# A nanobody against a bacterial DUF1905 protein

The starting design is a 125-residue nanobody modelled against a bacterial DUF1905 domain-containing protein.

Target sequence: MKPKTYTFKAKLWIYPGNTAWHFVTINKVLAKKINDDRMEPRGGWGSIPMTVSVGDTVWDTSIFWSKDGTFLLPIKNEVRKKEGIYADDTVHVTLATRHR

Starting design: QVQLVESGGGVVQTGDSLMLSCTVSGHTSSIASVGWFRQTPRKQREFVAAINVILDKTIYGNSVKGRFTVSRDNAKNMVYLRMNSLKPEDTAVYFCAVLLEFTDEQDRAELYDYWGQGTQVTVSS

The predicted pose of the binder on its target:
């Protein structure tokens, strides 16, 4: 079965507090489409496994459902350093569904 | 480096409650989740529960859902496992572990980066 892909742009932001974690938000419209395209139940955290592409970097992670109807995508430090992206930058993201 | 210390294990009776603590120290800013696993001599480590310490999301293994609760105290860098309605089948060494990566596979022990030494819980008939 072929992976489904989704492409979008979003602002990179830092989770408030003393953590180093950075996220992009998948807006409500795209989040609904991703949910509607699924035939499988969500994981225990309402998460969906994804292969992510930003610039020349590809890695595996998950997107995490938020109670406001969006998903959060973590962008780990090694990707940010390799691609030279910082908080408040607009990031061009491609997601592809994957099996766990 | 991250260090983990479990405490609160002991011998209890069927039906009792017990709370385990996991003290997390060292370089904690990159931690995504803390998980609880348990081990008996004949079986692979079994997933018990996990909490994502950034998003405050929790999950539970099927055998403990409804009986166990994981929680955290941010100010103290502590994670707790409250175990209610204990059964002899819950007898095991309980480990806490740290995951430095966001994943939906937090139930996979092999993905965890740092482990505590474990604490024994024994539930008598």
């Amino acid at each position: 079965m072929k992976p489904k892909t989704y492409t979008f742009k979003a602002k990179l932001w830092i989770y408030p507090g003393n953590t180093a974690w950075h996220f992009v938000t998948i807006n409500k419209v795209l989040a609904k489409k991703i949910n509607d395209d699924r035939m499988e139940p969500r994981g225990g955290w309402g998460s969906i496994p994804m292969t992510v592409s930003v610039g020349d970097t590809v890695w595996d992670t998950s997107i995490f459902w938020s109670k406001d109807g969006t998903f959060l995508l973590p962008i780990k430090n090694e990707v940010r350093k390799k691609e030279g992206i910082y908080a408040d930058d607009t990031v061009h993201v491609t997601l592809a569904t994957r099996h766990r | 480096q991250v260090q983990l210390v479990e405490s609160g294990g002991g011998v209890v009776q069927t039906g009792d409650s017990l709370m385990l603590s996991c003290t997390v120290s060292g370089h904690t800013s990159s931690i995504a989740s803390v998980g609880w696993f348990r081990q008996t001599p004949r079986k692979q480590r079994e997933f018990v529960a996990a909490i994502n310490v950034i998003l405050d999301k929790t999950i539970y293994g099927n055998s403990v859902k409804g009986r166990f609760t994981v929680s955290r105290d941010n100010a103290k860098n502590m994670v707790y496992l409250r175990m209610n309605s204990l059964k002899p089948e819950d007898t095991a060494v309980y480990f806490c572990a740290v995951l430095l990566e966001f994943t939906d596979e937090q139930d996979r022990a092999e993905l965890y980066d740092y482990w505590g030494q474990g604490t024994q819980v024994t539930v008598s008939s």

All three binding loops meet an aromatic-rich surface. In CDR1, S29 makes a backbone hydrogen bond to target T19. CDR2 lies against target Y15, T19, W21, F23, W45 and F64. In CDR3, F102 sits among target W21, F23, F64 and P74, while D104 and D107 reach target R100.

Numbering runs sequentially along each chain, without an antibody scheme, and residues belong to the binder unless marked as the target's. Every structure and binding outcome here comes from computation rather than experiment. Each step changes the baseline, meaning the best design so far.

## Step 1: S30V

S30 in CDR1 only grazes target W21. The predicted affinity conferred by S30V trails that of the baseline. The variant has no reliable pose, so contacts cannot explain the loss, though a branched side chain may restrict the loop.

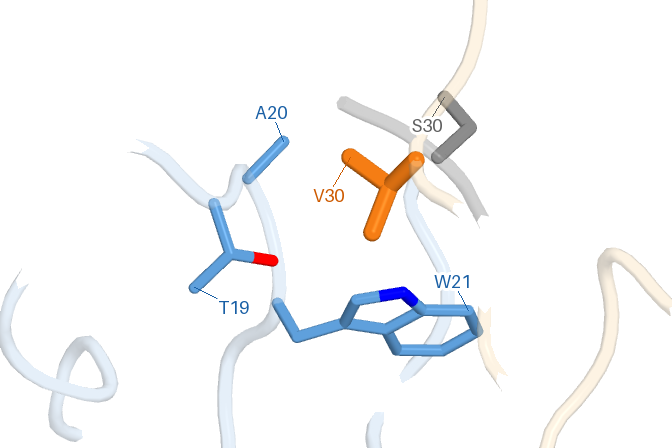
S30V, laid onto the earlier pose near target T19, A20 and W21, with the old side chain gray, the new one orange and target residues blue. Dashes in these pictures mark polar contacts in a single prediction; the text follows the consensus of the predictions, so the two can differ.

## Step 2: K57R, F102W and D107E

K57 in CDR2 rests on target W45 and hydrogen-bonds to the target W65 backbone. F102 meets the target's W21, F23, F64 and P74 cluster, and D107 forms a salt bridge with target R100. The mutant is predicted to be roughly affinity-neutral, and the baseline stays.

W102 keeps the same partners, R57 adds a hydrogen bond to the target W45 backbone, and E107 loses the salt bridge. The cluster apparently accepts a larger aromatic ring, although gains and losses may cancel.

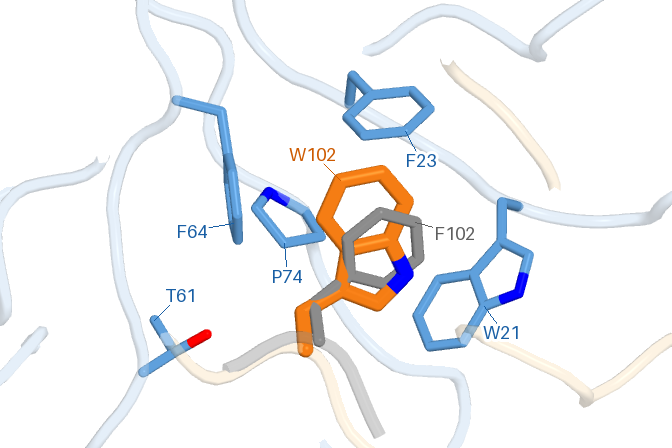
F102W with target W21, F23, T61, F64 and P74.

## Step 3: F102I

Besides contacting that cluster, F102 makes a backbone hydrogen bond to target T61. For F102I, predicted binding is lower, and no dependable pose emerges. Isoleucine is also hydrophobic, so this isolated change suggests that the size and flat face of the ring matter.

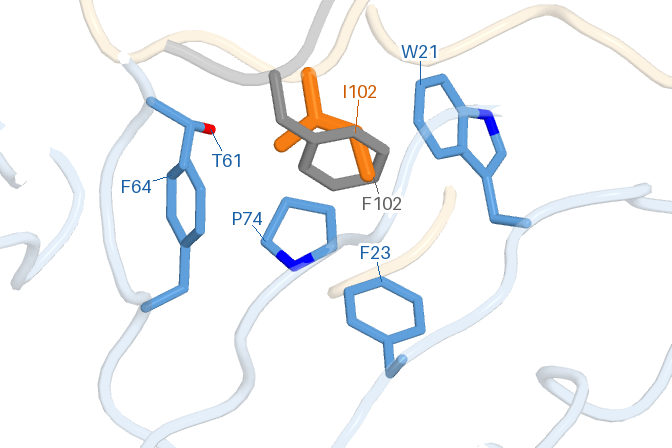
F102I with target W21, F23, T61, F64 and P74.

## Step 4: Q106F

Q106 in CDR3 lies against W45, in a target loop. Were the binder to take on Q106F, the expected result would be improved binding, and this variant becomes the baseline.

F106 covers target G44 as well as W45. Target W45 also gains contact with A50 and a hydrogen bond from K57 to its backbone, while S29 trades its hydrogen bond to target T19 for packing. A phenyl ring probably covers the tryptophan and neighbouring glycine better than a polar amide does.

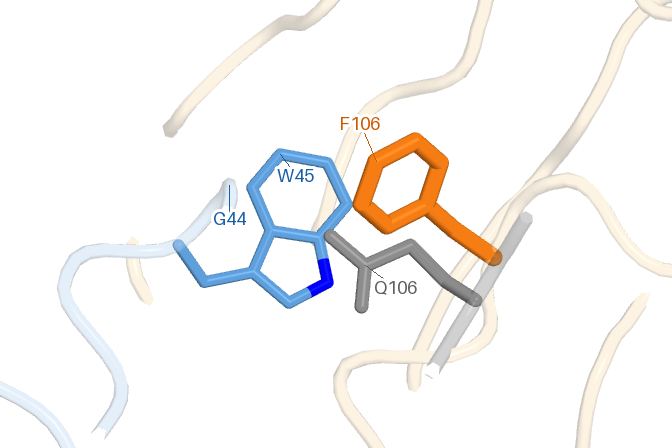
Q106F with target G44 and W45.

## Step 5: N52T, L100F and D104N

N52 in CDR2 contacts target W45, and L100 in CDR3 brushes target W21. D104 now rests against target S47, hydrogen-bonds to it and forms a salt bridge with target R100. Together, the changes greatly decrease predicted affinity, leaving the pose uncertain. Losing the charge opposite target R100 is a plausible cause, but either other change could contribute.

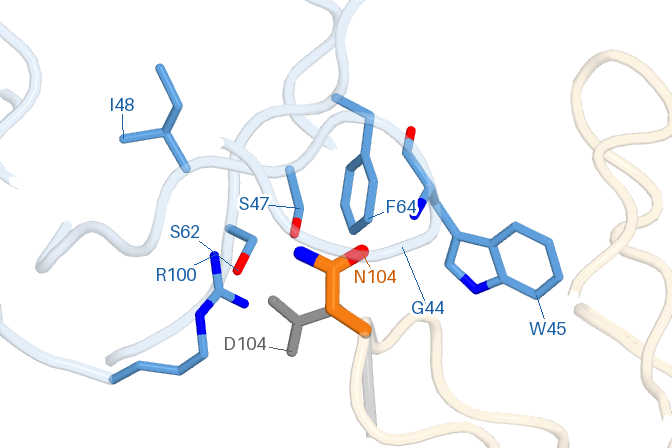
D104N, laid onto the earlier pose, with target residues including S47, S62 and R100.

## Step 6: A32N, I59L and F102T

A32 in CDR1 touches target W21, I59 in CDR2 touches target G44 and W45, and F102 occupies the aromatic cluster. The computed affinity of this combination falls far below the baseline's, with no trustworthy pose. Small, polar threonine seems a poor substitute for the ring, in keeping with step 3, though its share cannot be separated.

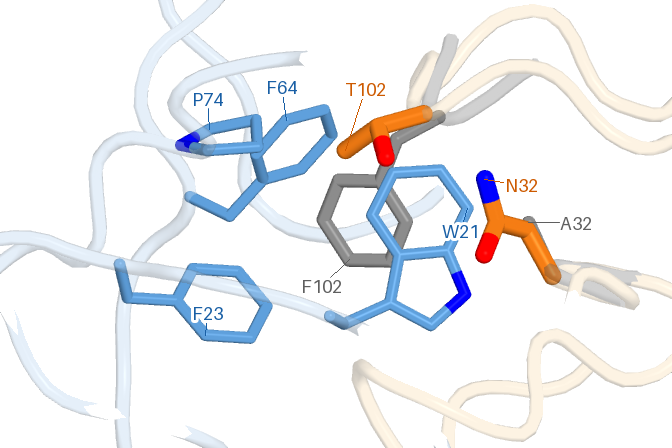
F102T and A32N, laid onto the earlier pose, with target W21, F23, F64 and P74.

## Step 7: K57R, F102L and F106D

K57 hydrogen-bonds to the backbone of target W45 and W65, F102 sits in the cluster, and F106 covers target G44 and W45. The prediction classes this mutant as strongly affinity-reducing, and its placement is unresolved. Since K57R appears tolerated in step 2, removal of both rings is the likelier cause.

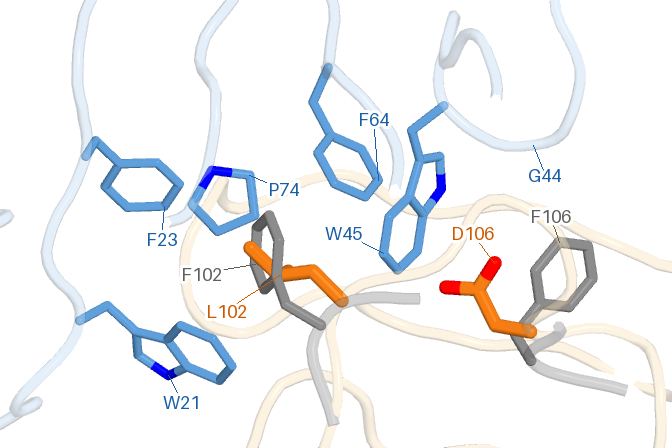
F102L and F106D with target W21, F23, G44, W45, F64 and P74.

## Step 8: N52H

N52 is one of several CDR2 residues against target W45. For N52H, modelled binding is much lower, and no firm pose is found. The bulkier ring may fit poorly among its present neighbours, which include K57 on the same tryptophan.

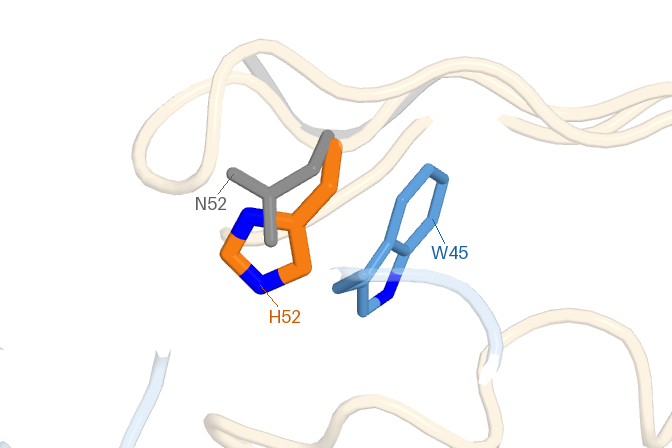
N52H, laid onto the earlier pose, beside target W45.

## Step 9: S29G, F102H and F106A

S29 touches target T19 and shares a backbone hydrogen bond with target A20, while F102 and F106 meet the target's cluster and W45 loop respectively. Were the binder to adopt all three changes, the predicted result would be a loss of binding. The pose is uncertain. Histidine is more polar than phenylalanine and alanine much smaller, so reduced hydrophobic contact is a reasonable guess.

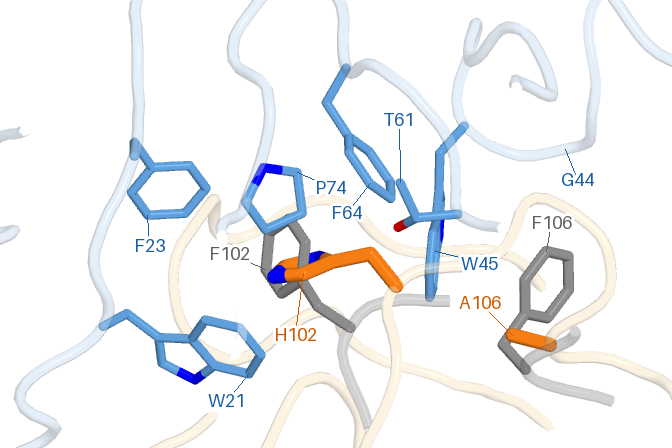
F102H and F106A with target residues including W21, F23, W45 and F64.

## Step 10: S29L, N52H and K57D

S29 adjoins target T19 and A20. N52 and K57 both lean on target W45, with K57 also bonding to the target backbone. Within the binder, these changes greatly increase predicted affinity, and all three enter the baseline.

L29 makes a backbone hydrogen bond to target N18, and H52 and D57 rest on target W45. The lysine's hydrogen bonds disappear, as do backbone bonds from I31 and T103 to target W21 and W45, and the packing of D104 against target S47.

These contacts do not explain so large a gain. N52H alone is strongly unfavorable, so its effect evidently depends on its companions. Aspartate may suit the histidine better than lysine does, but a role for L29 cannot be excluded.

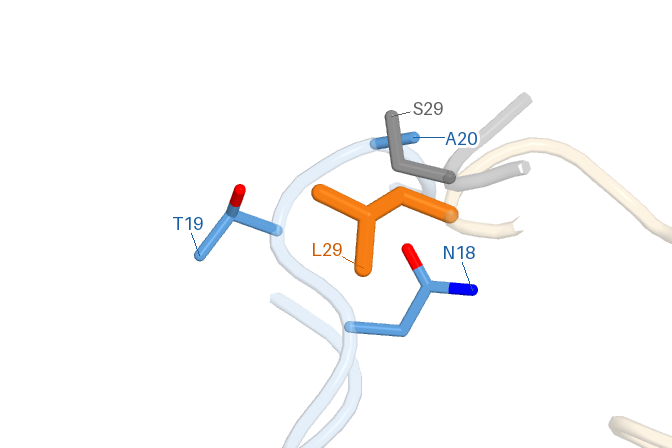
S29L with target N18, T19 and A20.

## Step 11: S30G, I31L and T103I

All three residues make only glancing contact: S30 with target A20 and W21, I31 with target W21, and T103 in CDR3 with target W45 and F64. The predicted affinity conferred by the trio exceeds that of the baseline, and all are carried forward.

G30 makes backbone hydrogen bonds to target T19 and W21, and L31 makes one to target W21. I103 remains peripheral, while I59 loses contact with target G44 and D104 its hydrogen bond to target S47. Glycine may let the CDR1 backbone settle closer to the target, although no change is isolated.

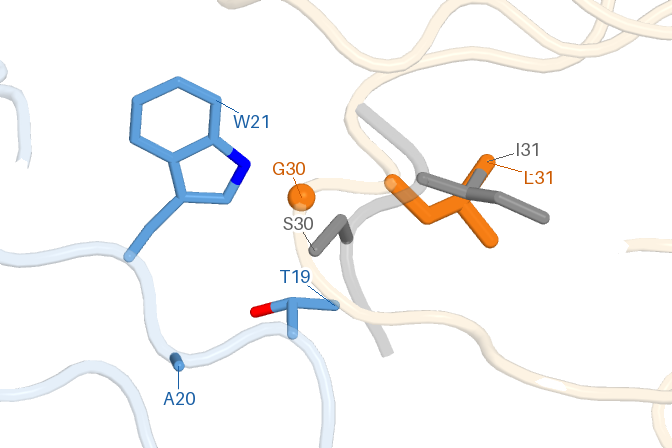
S30G and I31L with target T19, A20 and W21.

## Step 12: S33N, I59P and F102R

S33 in CDR1 skims target W45, I59 lies against it, and F102 occupies the cluster. The mutant is computed to be strongly affinity-reducing and cannot be placed reliably. Arginine would bring charge into a hydrophobic site, and proline could distort CDR2; either might account for the loss.

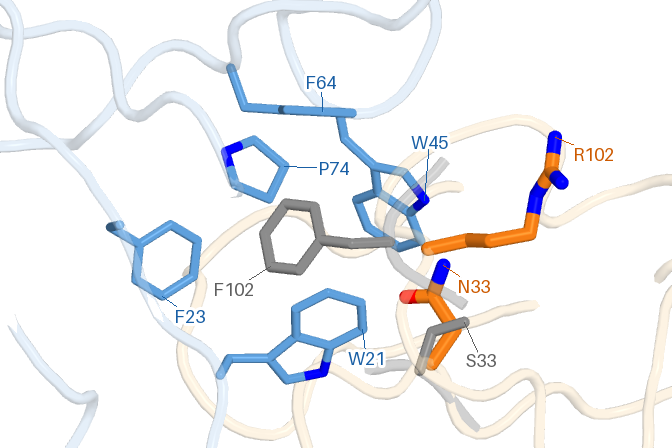
F102R and S33N, laid onto the earlier pose, with target W21, F23, W45, F64 and P74.

## Step 13: G30S, I103T and D107E

G30 bonds to target T19 and W21, I103 grazes target W45 and F64, and D107 now has no lasting partner. For this combination, predicted binding is lower.

S30 keeps the bond to target W21 but loses that to target T19. T103 and L29 gain backbone bonds to target W45 and A20 respectively, and E107 stays unengaged. The result suggests that G30, I103 or both contribute in step 11, although D107E clouds the comparison.

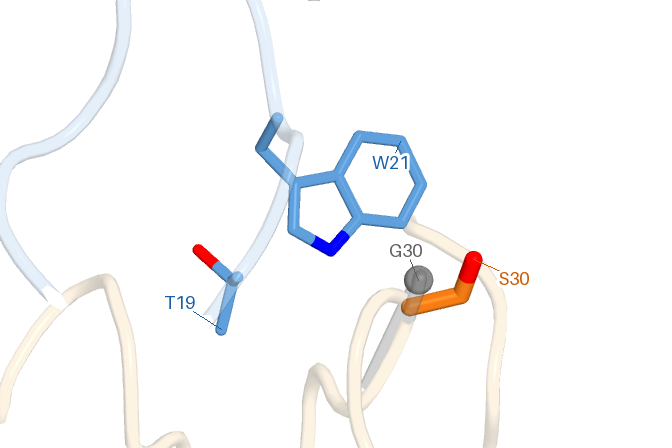
G30S with target T19 and W21.

## Step 14: L55Y

L55 in CDR2 nestles against target W45 and F64. Were the binder to take on L55Y, a large loss of binding would be expected. No convincing pose remains. Tyrosine is probably too long or rigid for this space, despite the aromatic neighbours.

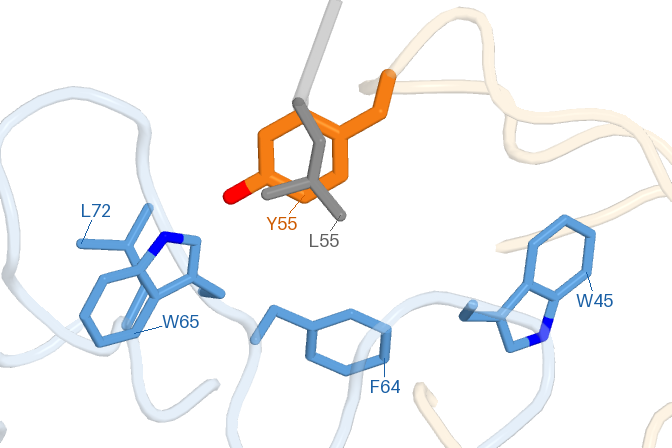
L55Y with target W45, F64, W65 and L72.

## Step 15: S33D, I54L and D56G

S33 lightly touches target W45. In CDR2, I54 contacts target Y15, T19, W21 and F23, and D56 holds target K67 through a salt bridge and a backbone hydrogen bond. The changes sharply decrease predicted affinity and leave the pose undetermined. Altered shape at 54, the missing salt bridge and a new charge beside tryptophan are all possible causes.

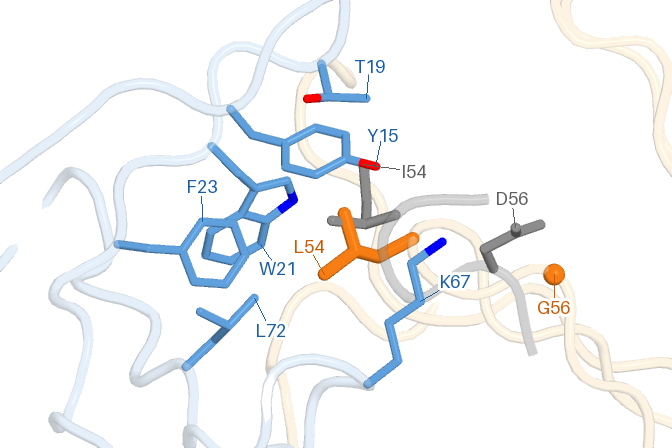
I54L and D56G with target Y15, T19, W21, F23, K67 and L72.

## Step 16: G30R, I51N and E101Y

G30 bonds to target T19 and W21, whereas I51 in CDR2 and E101 in CDR3 scarcely reach target W45 and W21 respectively. The modelled affinity of this variant trails the baseline's by a wide margin, without a reliable pose. Arginine may crowd CDR1, or polar N51 may unsettle the nanobody's own packing.

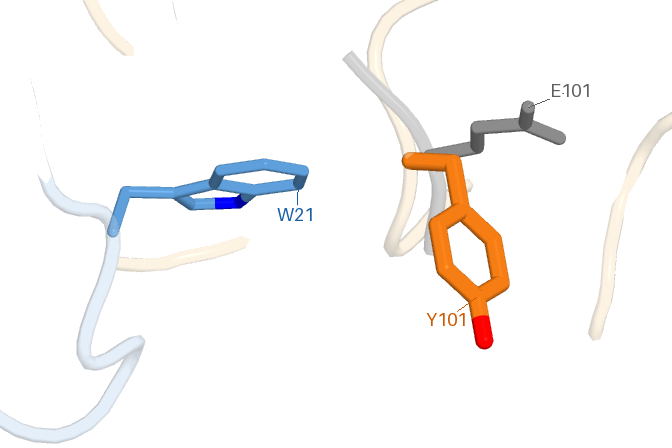
E101Y, laid onto the earlier pose, beside target W21.

## Step 17: L55R

L55 offers a compact hydrophobic surface to target W45 and F64. The L55R mutant is predicted to be strongly affinity-reducing.

R55 still touches target F64 and hydrogen-bonds to the target W45 backbone, but the pose shifts. I54 gains contact with target F64, while G30 and D56 lose backbone bonds to target W21 and K67. As with tyrosine, a longer, more polar side chain seems not to fit.

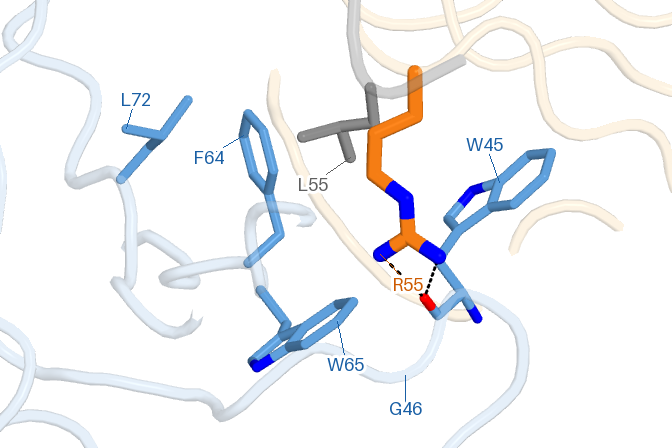
L55R with target W45, G46, F64, W65 and L72.

## The resulting design and what the target favors

The best design comes from step 11 and carries S29L, S30G, I31L, N52H, K57D, T103I and Q106F. Its predicted binding is far better than that of the start, and its interface is modelled with confidence.

Final design: QVQLVESGGGVVQTGDSLMLSCTVSGHTLGLASVGWFRQTPRKQREFVAAIHVILDDTIYGNSVKGRFTVSRDNAKNMVYLRMNSLKPEDTAVYFCAVLLEFIDEFDRAELYDYWGQGTQVTVSS

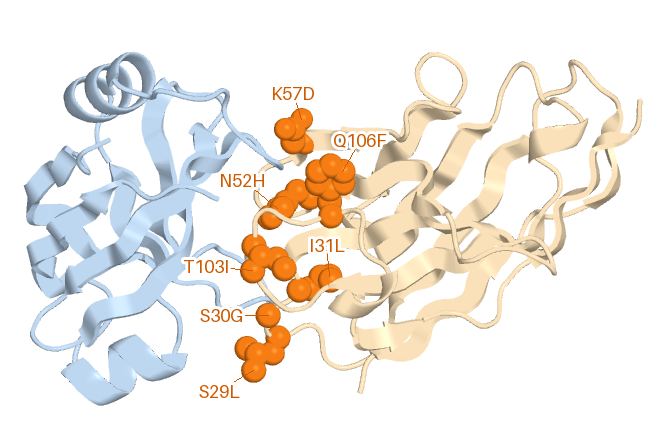
The whole final complex, with the target pale blue, the binder pale orange and side chains that differ from the start as orange spheres.

The predictions favor hydrophobic coverage of two adjoining target regions. The cluster of target W21, F23, F64 and P74 takes a large aromatic residue at 102, phenylalanine or perhaps tryptophan, with I54 alongside. Target W45 takes phenylalanine at 106, supported by A50, H52, D57 and I59, and leucine at 55 links the two regions. Histidine at 52 is favored only in the company of L29 and D57.

Around this core, the favored design has glycine at 30, with CDR1 backbone bonds to target T19 and W21, and aspartates at 56 and 104 facing target K67 and R100. The evidence for these comes mainly from combined changes. The predictions argue against aliphatic or polar replacements at 102, longer side chains at 55, bulk at 30, and N52H on its own.